# Redesigning a nanobody against the W128 surface of Mu-like prophage protein gp16

The target was gp16, a Mu-like prophage protein from Burkholderiales; the chain modelled may be a single domain of it. The binder was a nanobody of 121 residues.

Target sequence: MSKLARDHRNTDLAKIHLAKKQLNMSDDDYRAMLWTQGRVHSAKDLDFAGRRAVMDYLTKTAGFKSAPAKPSSKPTARPKRPTPAPDALPLVRRIRAQLISLERKPDEYADGVAKQMLGTDAPQFFEWCHPRDLYKISQALGVEQQRKGAPQL

Starting nanobody, the first template: QVQLVESGGGSVQAGGSLRLSCAASGVTSRIINMGWFRQAPGKQREFVAAIEWSGGNTYYADSVKGRFTITRDNAKNTMYLQMDSLKPEDTAVYYCNAYYYDSDYYRKNYWGQGTQVTVSS

Computed backbone of the complex, before any changes:
């Protein structure tokens, strides 16, 4: 095996990882993309052809750094959502999973739950809530999951 | 506590531009984000744009994306909304908003008094 093949692999994986971060892809969207384009569950398992297919998708379809940002559609766009603070992240992840379990409700559904609970004190995006309020949002979604027989997390 | 002072509203013809300002004073280190909301007569208050105070990430309602730009000047503790290509449906009272810690345990919204923007055809 030549050292050149190893160098291309590492460079390609670094670009793919950068693209995930730059495009703010969720882990679920990222794994779906890896399966669709490269037939793997992890980027480390991509072969040369797979890495090319993923990079072509990221640059030509998802808009990774090939041009100044246009207000362009992404094929499977998710709306831009805030990154939660570290102390809020576990609860935000739980809430997002609960939304999926509730027939894949959009993130805006959780914004609505926050607004119903907090009124005019609710932030625009639920991800900005204090962890104690995120816990209450998760509890409300858990009650809804039970009433509909949806999978619990 | 944070005090919010809005300025820059007014009347303009469709296709024109306005720039709104919101100056924050007080304990600005407790601000998490700032934003703009608007309310037309007989309608519910709706989100327009927001900016994270420390990271600078911006968020826009679909109805204004590409036409409005939110920015901040940390030295002046001031947020701006540049409104270009204005349409009559942009006519509303625009409210400045700051989401911040009211105390060590709570986050809440603080609102300005509002400034009228009127866009005529």
């Amino acid at each position: 095996m030549s050292k050149l093949a190893r160098d291309h692999r590492n460079t390609d994986l670094a670009k793919i990882h950068l693209a995930k971060k730059q495009l703010n892809m969720s882990d679920d969207d990222y794994r779906a993309m890896l399966w669709t384009q490269g037939r793997v569950h992890s980027a480390k398992d991509l072969d040369f052809a797979g890495r090319r297919a993923v990079m072509d998708y990221l640059t030509k379809t998802a808009g990774f750094k090939s041009a100044p940002a246009k207000p362009s559609s992404k094929p499977t766009a998710r709306p831009k959502r805030p990154t939660p603070a570290p102390d809020a992240l576990p609860l935000v992840r739980r809430i997002r999973a609960q939304l999926i379990s509730l027939e894949r409700k959009p993130d805006e559904y959780a914004d609505g739950v926050a607004k119903q609970m907090l009124g005019t004190d609710a932030p625009q995006f639920f991800e900005w809530c204090h962890p104690r309020d995120l816990y209450k949002i998760s509890q409300a979604l858990g009650v809804e999951q039970q009433r509909k027989g949806a999978p619990q997390l | 506590q944070v005090q919010l002072v809005e300025s820059g509203g007014g009347s303009v013809q469709a296709g024109g531009s306005l720039r709104l300002s919101c100056a924050a004073s007080g304990v600005t280190s407790r601000i998490i984000n700032m934003g703009w909301f608007r309310q037309a007569p007989g309608k519910q208050r709706e989100f327009v744009a927001a900016i994270e105070w420390s990271g600078g990430n911006t968020y826009y309602a679909d109805s204004v994306k590409g036409r409005f730009t939110i920015t901040r000047d940390n030295a002046k503790n001031t947020m701006y909304l540049q409104m270009d290509s204005l349409k009559p449906e942009d006519t509303a009272v625009y409210y400045c908003n700051a989401y911040y810690y009211d105390s060590d345990y709570y986050r809440k919204n603080y609102w300005g008094q509002g400034t009228q923007v009127t866009v005529s055809s």

Residues are numbered sequentially along each chain, not by an antibody scheme. Both the complexes and the verdicts on binding came from computer models of the two proteins together; nothing here was measured.

The site centred on the target's W128, a large aromatic residue at the start of a short helical stretch that includes P131 and R132. Loops surrounded it: K80 to T83 on one side, T120 to F125 on another, and C129 and H130 alongside. The surface was therefore greasy in the middle (W128, F125, P82, P123), with positive charge at K80, R81 and R132 and a negative charge at D121.

In the starting model, the binder's N33 (CDR1), E52 and Y59 (CDR2) and Y99 (CDR3) all packed against W128, and E52 also hydrogen-bonded to it. Framework F47 lay on Q124 and F125. The backbone of T58 hydrogen-bonded to K80. In CDR3, the side chains of R107 and N109 hydrogen-bonded to the target's backbone, R107 at W128 and N109 at T120 and A122.

## 1. A50D and R107K

This mutant joined A50D in CDR2 to R107K in CDR3, and the pair was predicted to be severely damaging, so the template stayed as it was. A50 had only grazed W128. R107 had done more, hydrogen-bonding to the backbone of W128 and packing against C129 and H130. The mutant gave no trustworthy interface, so its own contacts cannot be described. One likely problem is that D50 put a charge beside an aromatic residue, but the pair does not show which mutation did the harm.

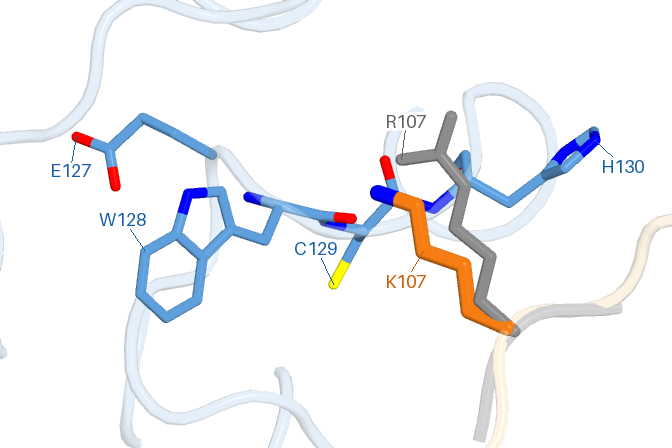
Close-up of R107K near the target's W128, C129 and H130, with the old side chain gray, the new one orange and the target's residues blue. In every panel, a dashed line is a polar contact in that particular model; the text counts only contacts that most of the models share.

## 2. K108Y and N109D

Two neighbours near the end of CDR3 changed together, K108Y and N109D. Predicted affinity decreased greatly, and the template was kept. K108 had touched the target's D121 only lightly, while the side chain of N109 had hydrogen-bonded to the backbone of T120 and A122. No reliable arrangement emerged for the mutant. Together the mutations removed a positive charge and added a negative one close to D121, so repulsion may have contributed; the share of each is unknown.

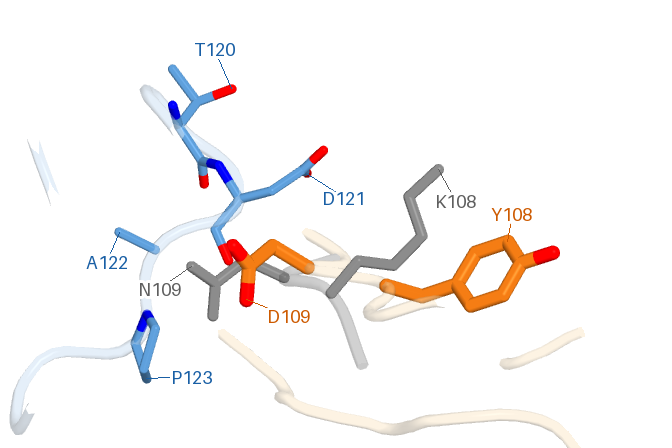
Close-up of K108Y and N109D beside the target's T120, D121, A122 and P123.

## 3. A50W

Here A50W stood alone, placing a large aromatic side chain in CDR2 where a very small one had been. The predicted effect was strongly negative, and the template did not change. A50 had made slight contact with W128, and the model of the mutant was too uncertain to show what replaced it. Tryptophan can stack well on another aromatic residue, but it needs space, and the likeliest reading is that this position had too little.

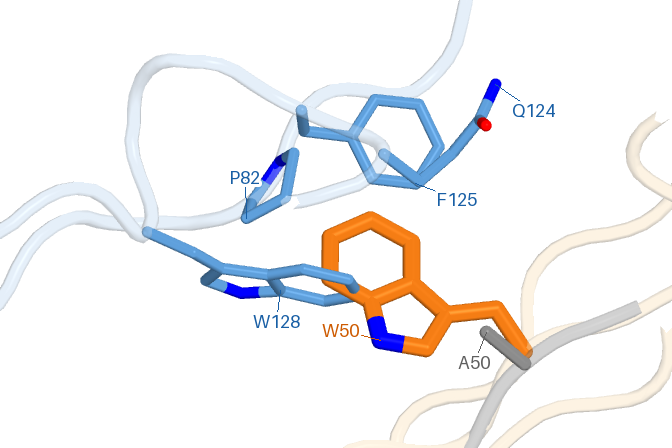
Close-up of A50W near the target's P82, Q124, F125 and W128.

## 4. N33F and Y59D

N33F in CDR1 was combined with Y59D in CDR2. The mutant was predicted to bind far worse than the template, which was retained. N33 had packed on W128. Y59 had covered more ground, lying against K80, P82, F125 and W128. No dependable interface was modelled afterwards. Aspartate is small and charged, so it probably could not replace the broad aromatic surface of Y59, even with K80 nearby. Whether F33 also did harm cannot be told from this pair.

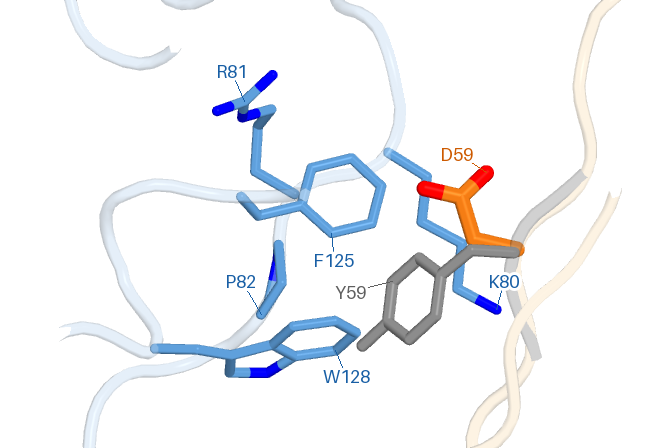
Close-up of Y59D near the target's K80, R81, P82, F125 and W128.

## 5. Y99K and N109T

Both mutations, Y99K and N109T, fell in CDR3. Together they were predicted to impair binding badly, and the template carried on unchanged. Y99 had packed on P123 and W128, and the side chain of N109 had held the backbone of T120 and A122. The mutant's placement on the target could not be modelled with confidence. Exchanging an aromatic ring for a flexible charged chain probably weakened the hold on W128, though N109T changed at the same time and may share the blame.

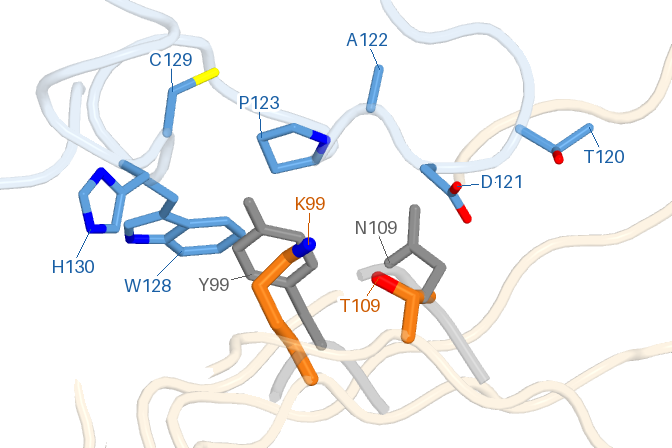
Close-up of Y99K and N109T near the target's T120, A122, P123 and W128.

## 6. Y99N

Y99N tested position 99 by itself, swapping the aromatic side chain for a small polar one. It was predicted to bind worse than the template, which remained in place. The contacts at stake were those of Y99 with P123 and W128, and no confident interface was found for N99. Asparagine has no ring and much less surface, so it was probably too small and too polar to cover these two greasy residues.

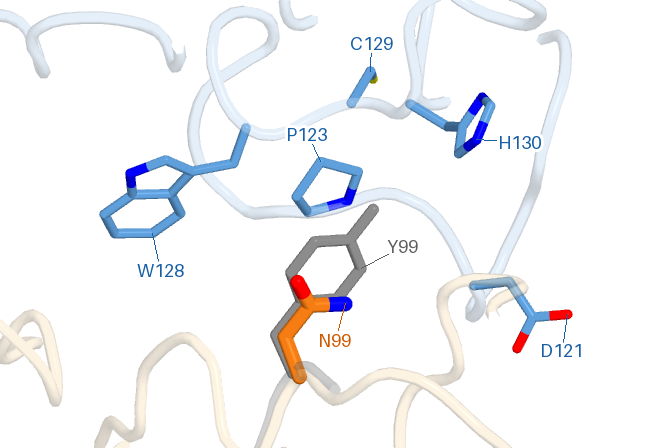
Close-up of Y99N near the target's D121, P123 and W128.

## 7. E52D and Y59R

E52D and Y59R altered two CDR2 residues that both met W128. The pair was predicted to be highly damaging, and the template was left alone. E52 had packed on W128 and hydrogen-bonded to it; Y59 had packed on K80, P82, F125 and W128. The mutant's interface was not modelled reliably. R59 brought a positive charge next to K80, which may have been unfavourable. E52D kept the charge on a shorter side chain, and its separate effect is unknown.

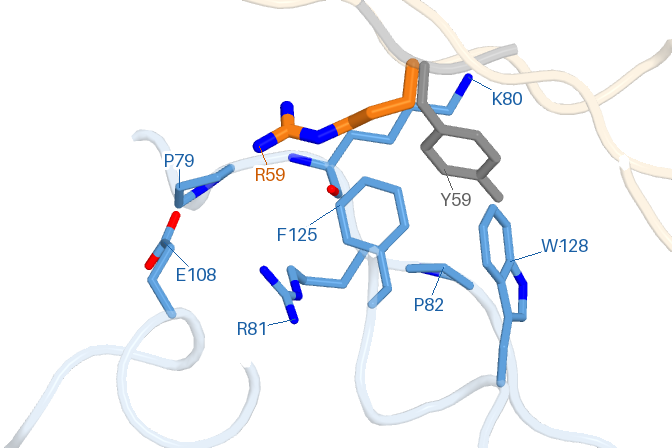
Close-up of Y59R near the target's K80, R81, P82, F125 and W128.

## 8. N33W

With N33W, a mid-sized polar residue in CDR1 gave way to the largest side chain available. Predicted affinity fell steeply, and the template was not replaced. N33 had packed directly on W128, and the model offered no secure picture of how W33 would sit. As a single mutation, this result belongs to position 33 alone. The likely cause is size: the added bulk may not have fitted between the binder and W128.

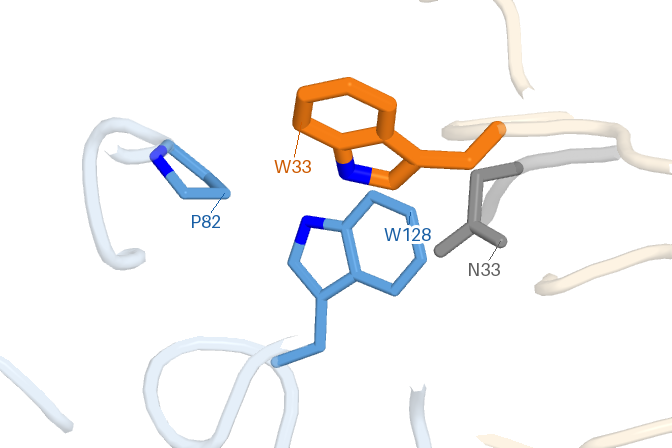
Close-up of N33W near the target's P82 and W128.

## 9. Y99R

Y99R put a long, positively charged side chain at position 99. The mutant was predicted to bind worse, and the template held its place. This time the new contacts could be read. The side chain of R99 hydrogen-bonded to the backbone of D121 and still packed on P123, but contact with W128 was gone. The binder also shifted on the target, and N109 lost its hydrogen bond to the backbone of A122. The new bond apparently did not make up for the lost aromatic packing.

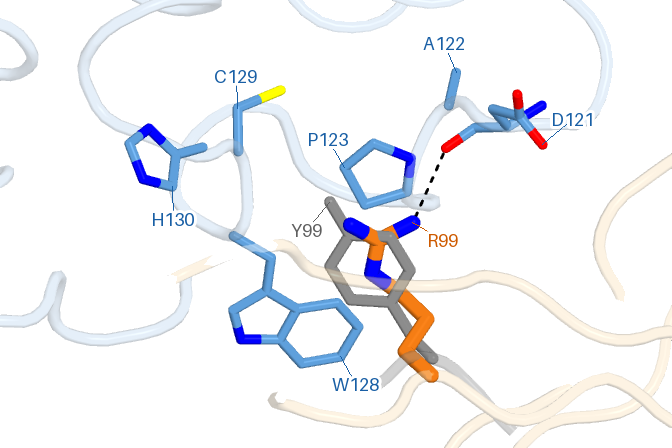
Close-up of Y99R near the target's D121, A122, P123 and W128.

## 10. D102E

D102E lengthened an acidic side chain in CDR3 while keeping its charge. It was predicted to be highly advantageous, and the mutant became the new template. Neither D102 nor E102 made a lasting contact with the target, so no direct interaction accounts for the gain. The modelled binder did shift its position, but the contacts do not show why that would help, and the cause remains open.

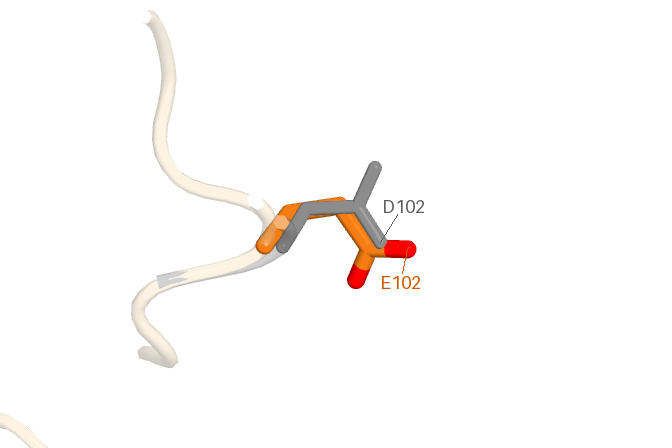
Close-up of D102E, with no target residue near enough to be drawn.

## 11. Y100K and Y101S

Built on the E102 template, this mutant replaced two adjacent CDR3 tyrosines through Y100K and Y101S. It was predicted to bind better, and both mutations were carried forward in the next template. None of the four side chains, old or new, held a steady contact with the target. The visible change was elsewhere: I32 in CDR1 now packed on W128. That extra greasy contact may be part of the benefit, but the two mutations were not tested separately.

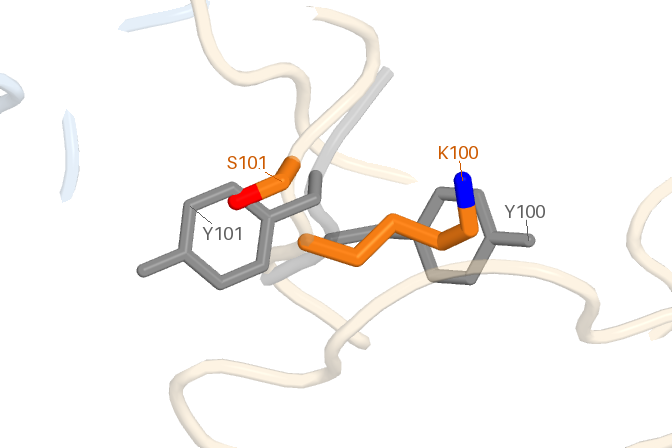
Close-up of Y100K and Y101S, with no target residue near enough to be drawn.

## 12. Y99G

Y99G removed the side chain at position 99 altogether. The predicted effect was strongly negative, and the template stood. Contact with P123 and W128 disappeared, and the neighbours rearranged. R107 moved onto P123 but left H130, while N109 packed on D121 and hydrogen-bonded to it through its backbone. F37 lost Q124, and K108 lost D121. These replacements seem not to have compensated for the missing ring on W128.

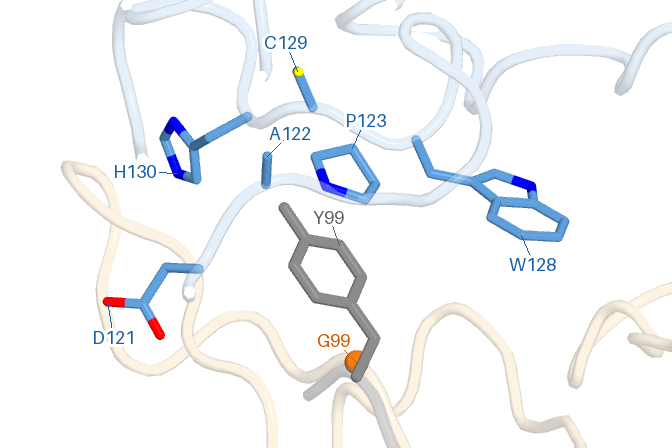
Close-up of Y99G near the target's D121, A122, P123, W128 and H130.

## 13. E52Y

E52Y exchanged an acidic side chain in CDR2 for an aromatic one. The mutant was predicted to bind worse, leaving the template in force. Y52 still packed on W128, but the hydrogen bond that E52 had made there was lost. Y59 also gave up its contact with R81, which it had gained in the current template. Since packing on W128 survived, the missing hydrogen bond is a plausible reason for the decline.

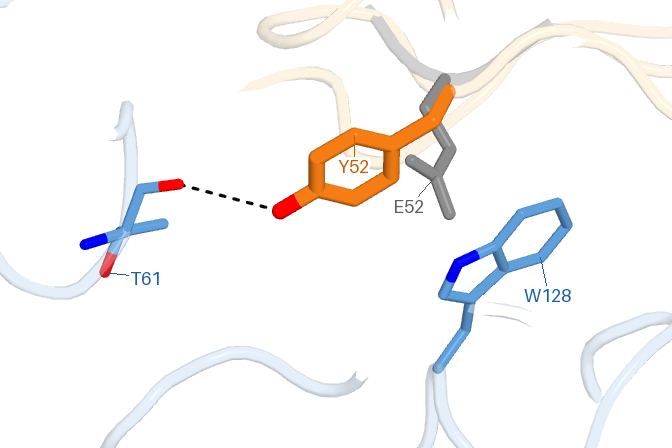
Close-up of E52Y near the target's T61 and W128.

## 14. Y99A and Y105I

Y99A and Y105I each took an aromatic ring out of CDR3. Together they were predicted to be severely damaging, so the template was not updated. Y99 had packed on P123 and W128, and Y105 on R132; neither A99 nor I105 kept a steady contact. The binder shifted, with I32 losing W128 and K108 losing D121. Loss of aromatic surface probably mattered, but the contribution of Y105I cannot be separated from that of Y99A.

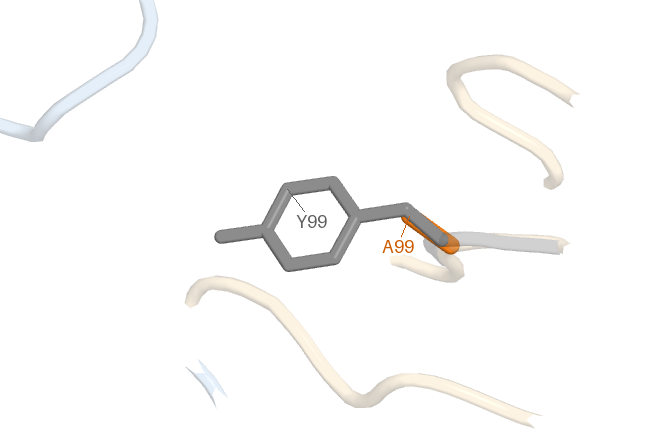
Close-up of Y99A, with no target residue near enough to be drawn.

## 15. Y59V and Y99N

Y59V and Y99N trimmed two of the tyrosines that packed on W128. The pair was predicted to bind far worse, and the template was preserved. V59 kept P82 and F125 but lost K80, R81 and W128, while N99 merely brushed D121. I32 also left W128, E52 lost its hydrogen bond there, and the backbone bond from T58 to K80 broke. New contacts from Y106 and N109 to D121 did not rescue the prediction, probably because so much aromatic cover of W128 had gone.

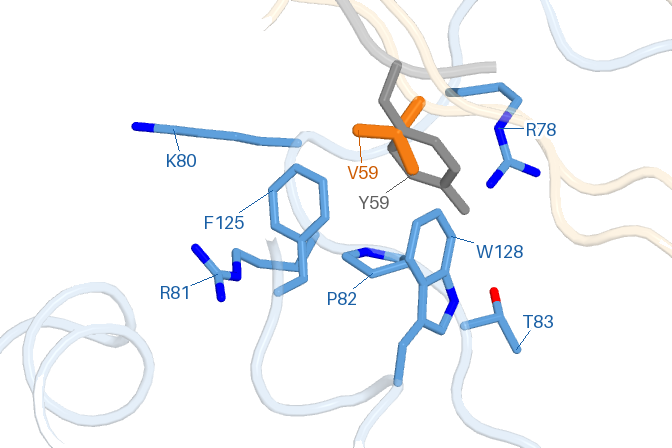
Close-up of Y59V near the target's K80, R81, P82, F125 and W128.

## 16. Y105Q and R107Y

Y105Q and R107Y changed two CDR3 residues at the helical side of the site. The pair was predicted to be tolerated, with affinity about level, and the template was kept. Q105 still packed on R132. Y107 still packed on C129 and H130 but lost the side-chain hydrogen bond to the backbone of W128, while the backbone of N109 gained one to D121. The retained packing may explain why so little changed.

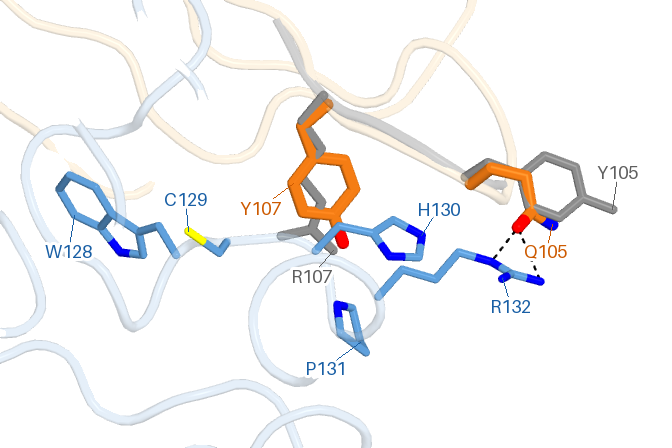
Close-up of Y105Q and R107Y near the target's W128, C129, H130 and R132.

## 17. W53T

W53T replaced a large aromatic residue in CDR2 with a small polar one. Predicted affinity was essentially unchanged, and the mutation was not carried forward. Neither W53 nor T53 made a steady contact with the target, which fits the neutral result.

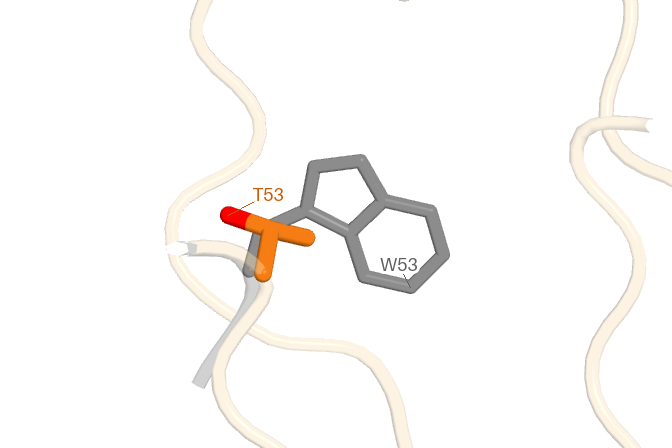
Close-up of W53T, with no target residue near enough to be drawn.

## The best design and what this target wants

The best design carried D102E, Y100K and Y101S, and was predicted to bind far better than the starting nanobody, through an interface modelled with confidence.

Final nanobody: QVQLVESGGGSVQAGGSLRLSCAASGVTSRIINMGWFRQAPGKQREFVAAIEWSGGNTYYADSVKGRFTITRDNAKNTMYLQMDSLKPEDTAVYYCNAYKSESDYYRKNYWGQGTQVTVSS

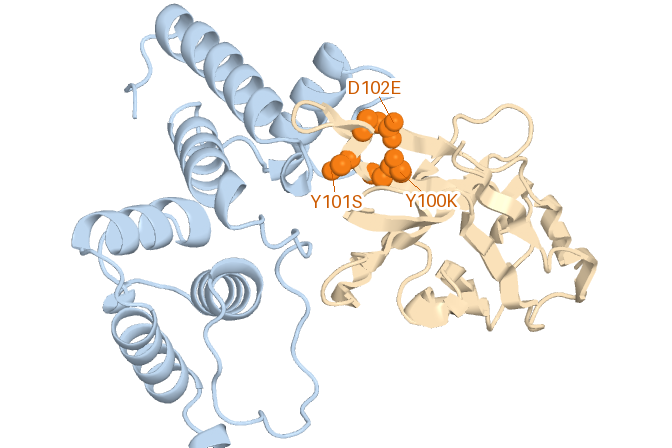
The whole final complex, with the target pale blue, the binder pale orange, and the side chains that differ from the start shown as orange spheres.

The predictions favor a binder that covers the target's W128 closely from several sides. Position 99 is the clearest case. Tyrosine there packs on W128 and P123, and asparagine, arginine and glycine were each predicted to be worse on their own. Other aromatic residues were not tried.

Tyrosine also looks best at position 59, where it reaches K80, R81, P82, F125 and W128. Aspartate, arginine and valine all came out far worse, though always alongside a second mutation.

Around W128, the predictions favor keeping A50 small and N33 modest in size, since tryptophan alone was strongly damaging at either place. E52 is worth keeping for its hydrogen bond as well as its packing; tyrosine preserved only the packing and was predicted to be worse.

At the CDR3 end, N109 suits the backbone of T120 and A122, but its replacements were tested only in pairs, so its importance is likely rather than shown. R107 seems more flexible: tyrosine was tolerated together with Y105Q, whereas lysine appeared only in a damaging pair with A50D.

Residues without steady target contact can still matter. Changes at 100, 101 and 102 brought all the predicted gains, for reasons the contacts do not settle, while W53T was neutral. The predictions therefore favor exploring such positions while leaving the side chains around W128 in place, and avoiding added bulk at 33 and 50 or the loss of the aromatic ring at 99.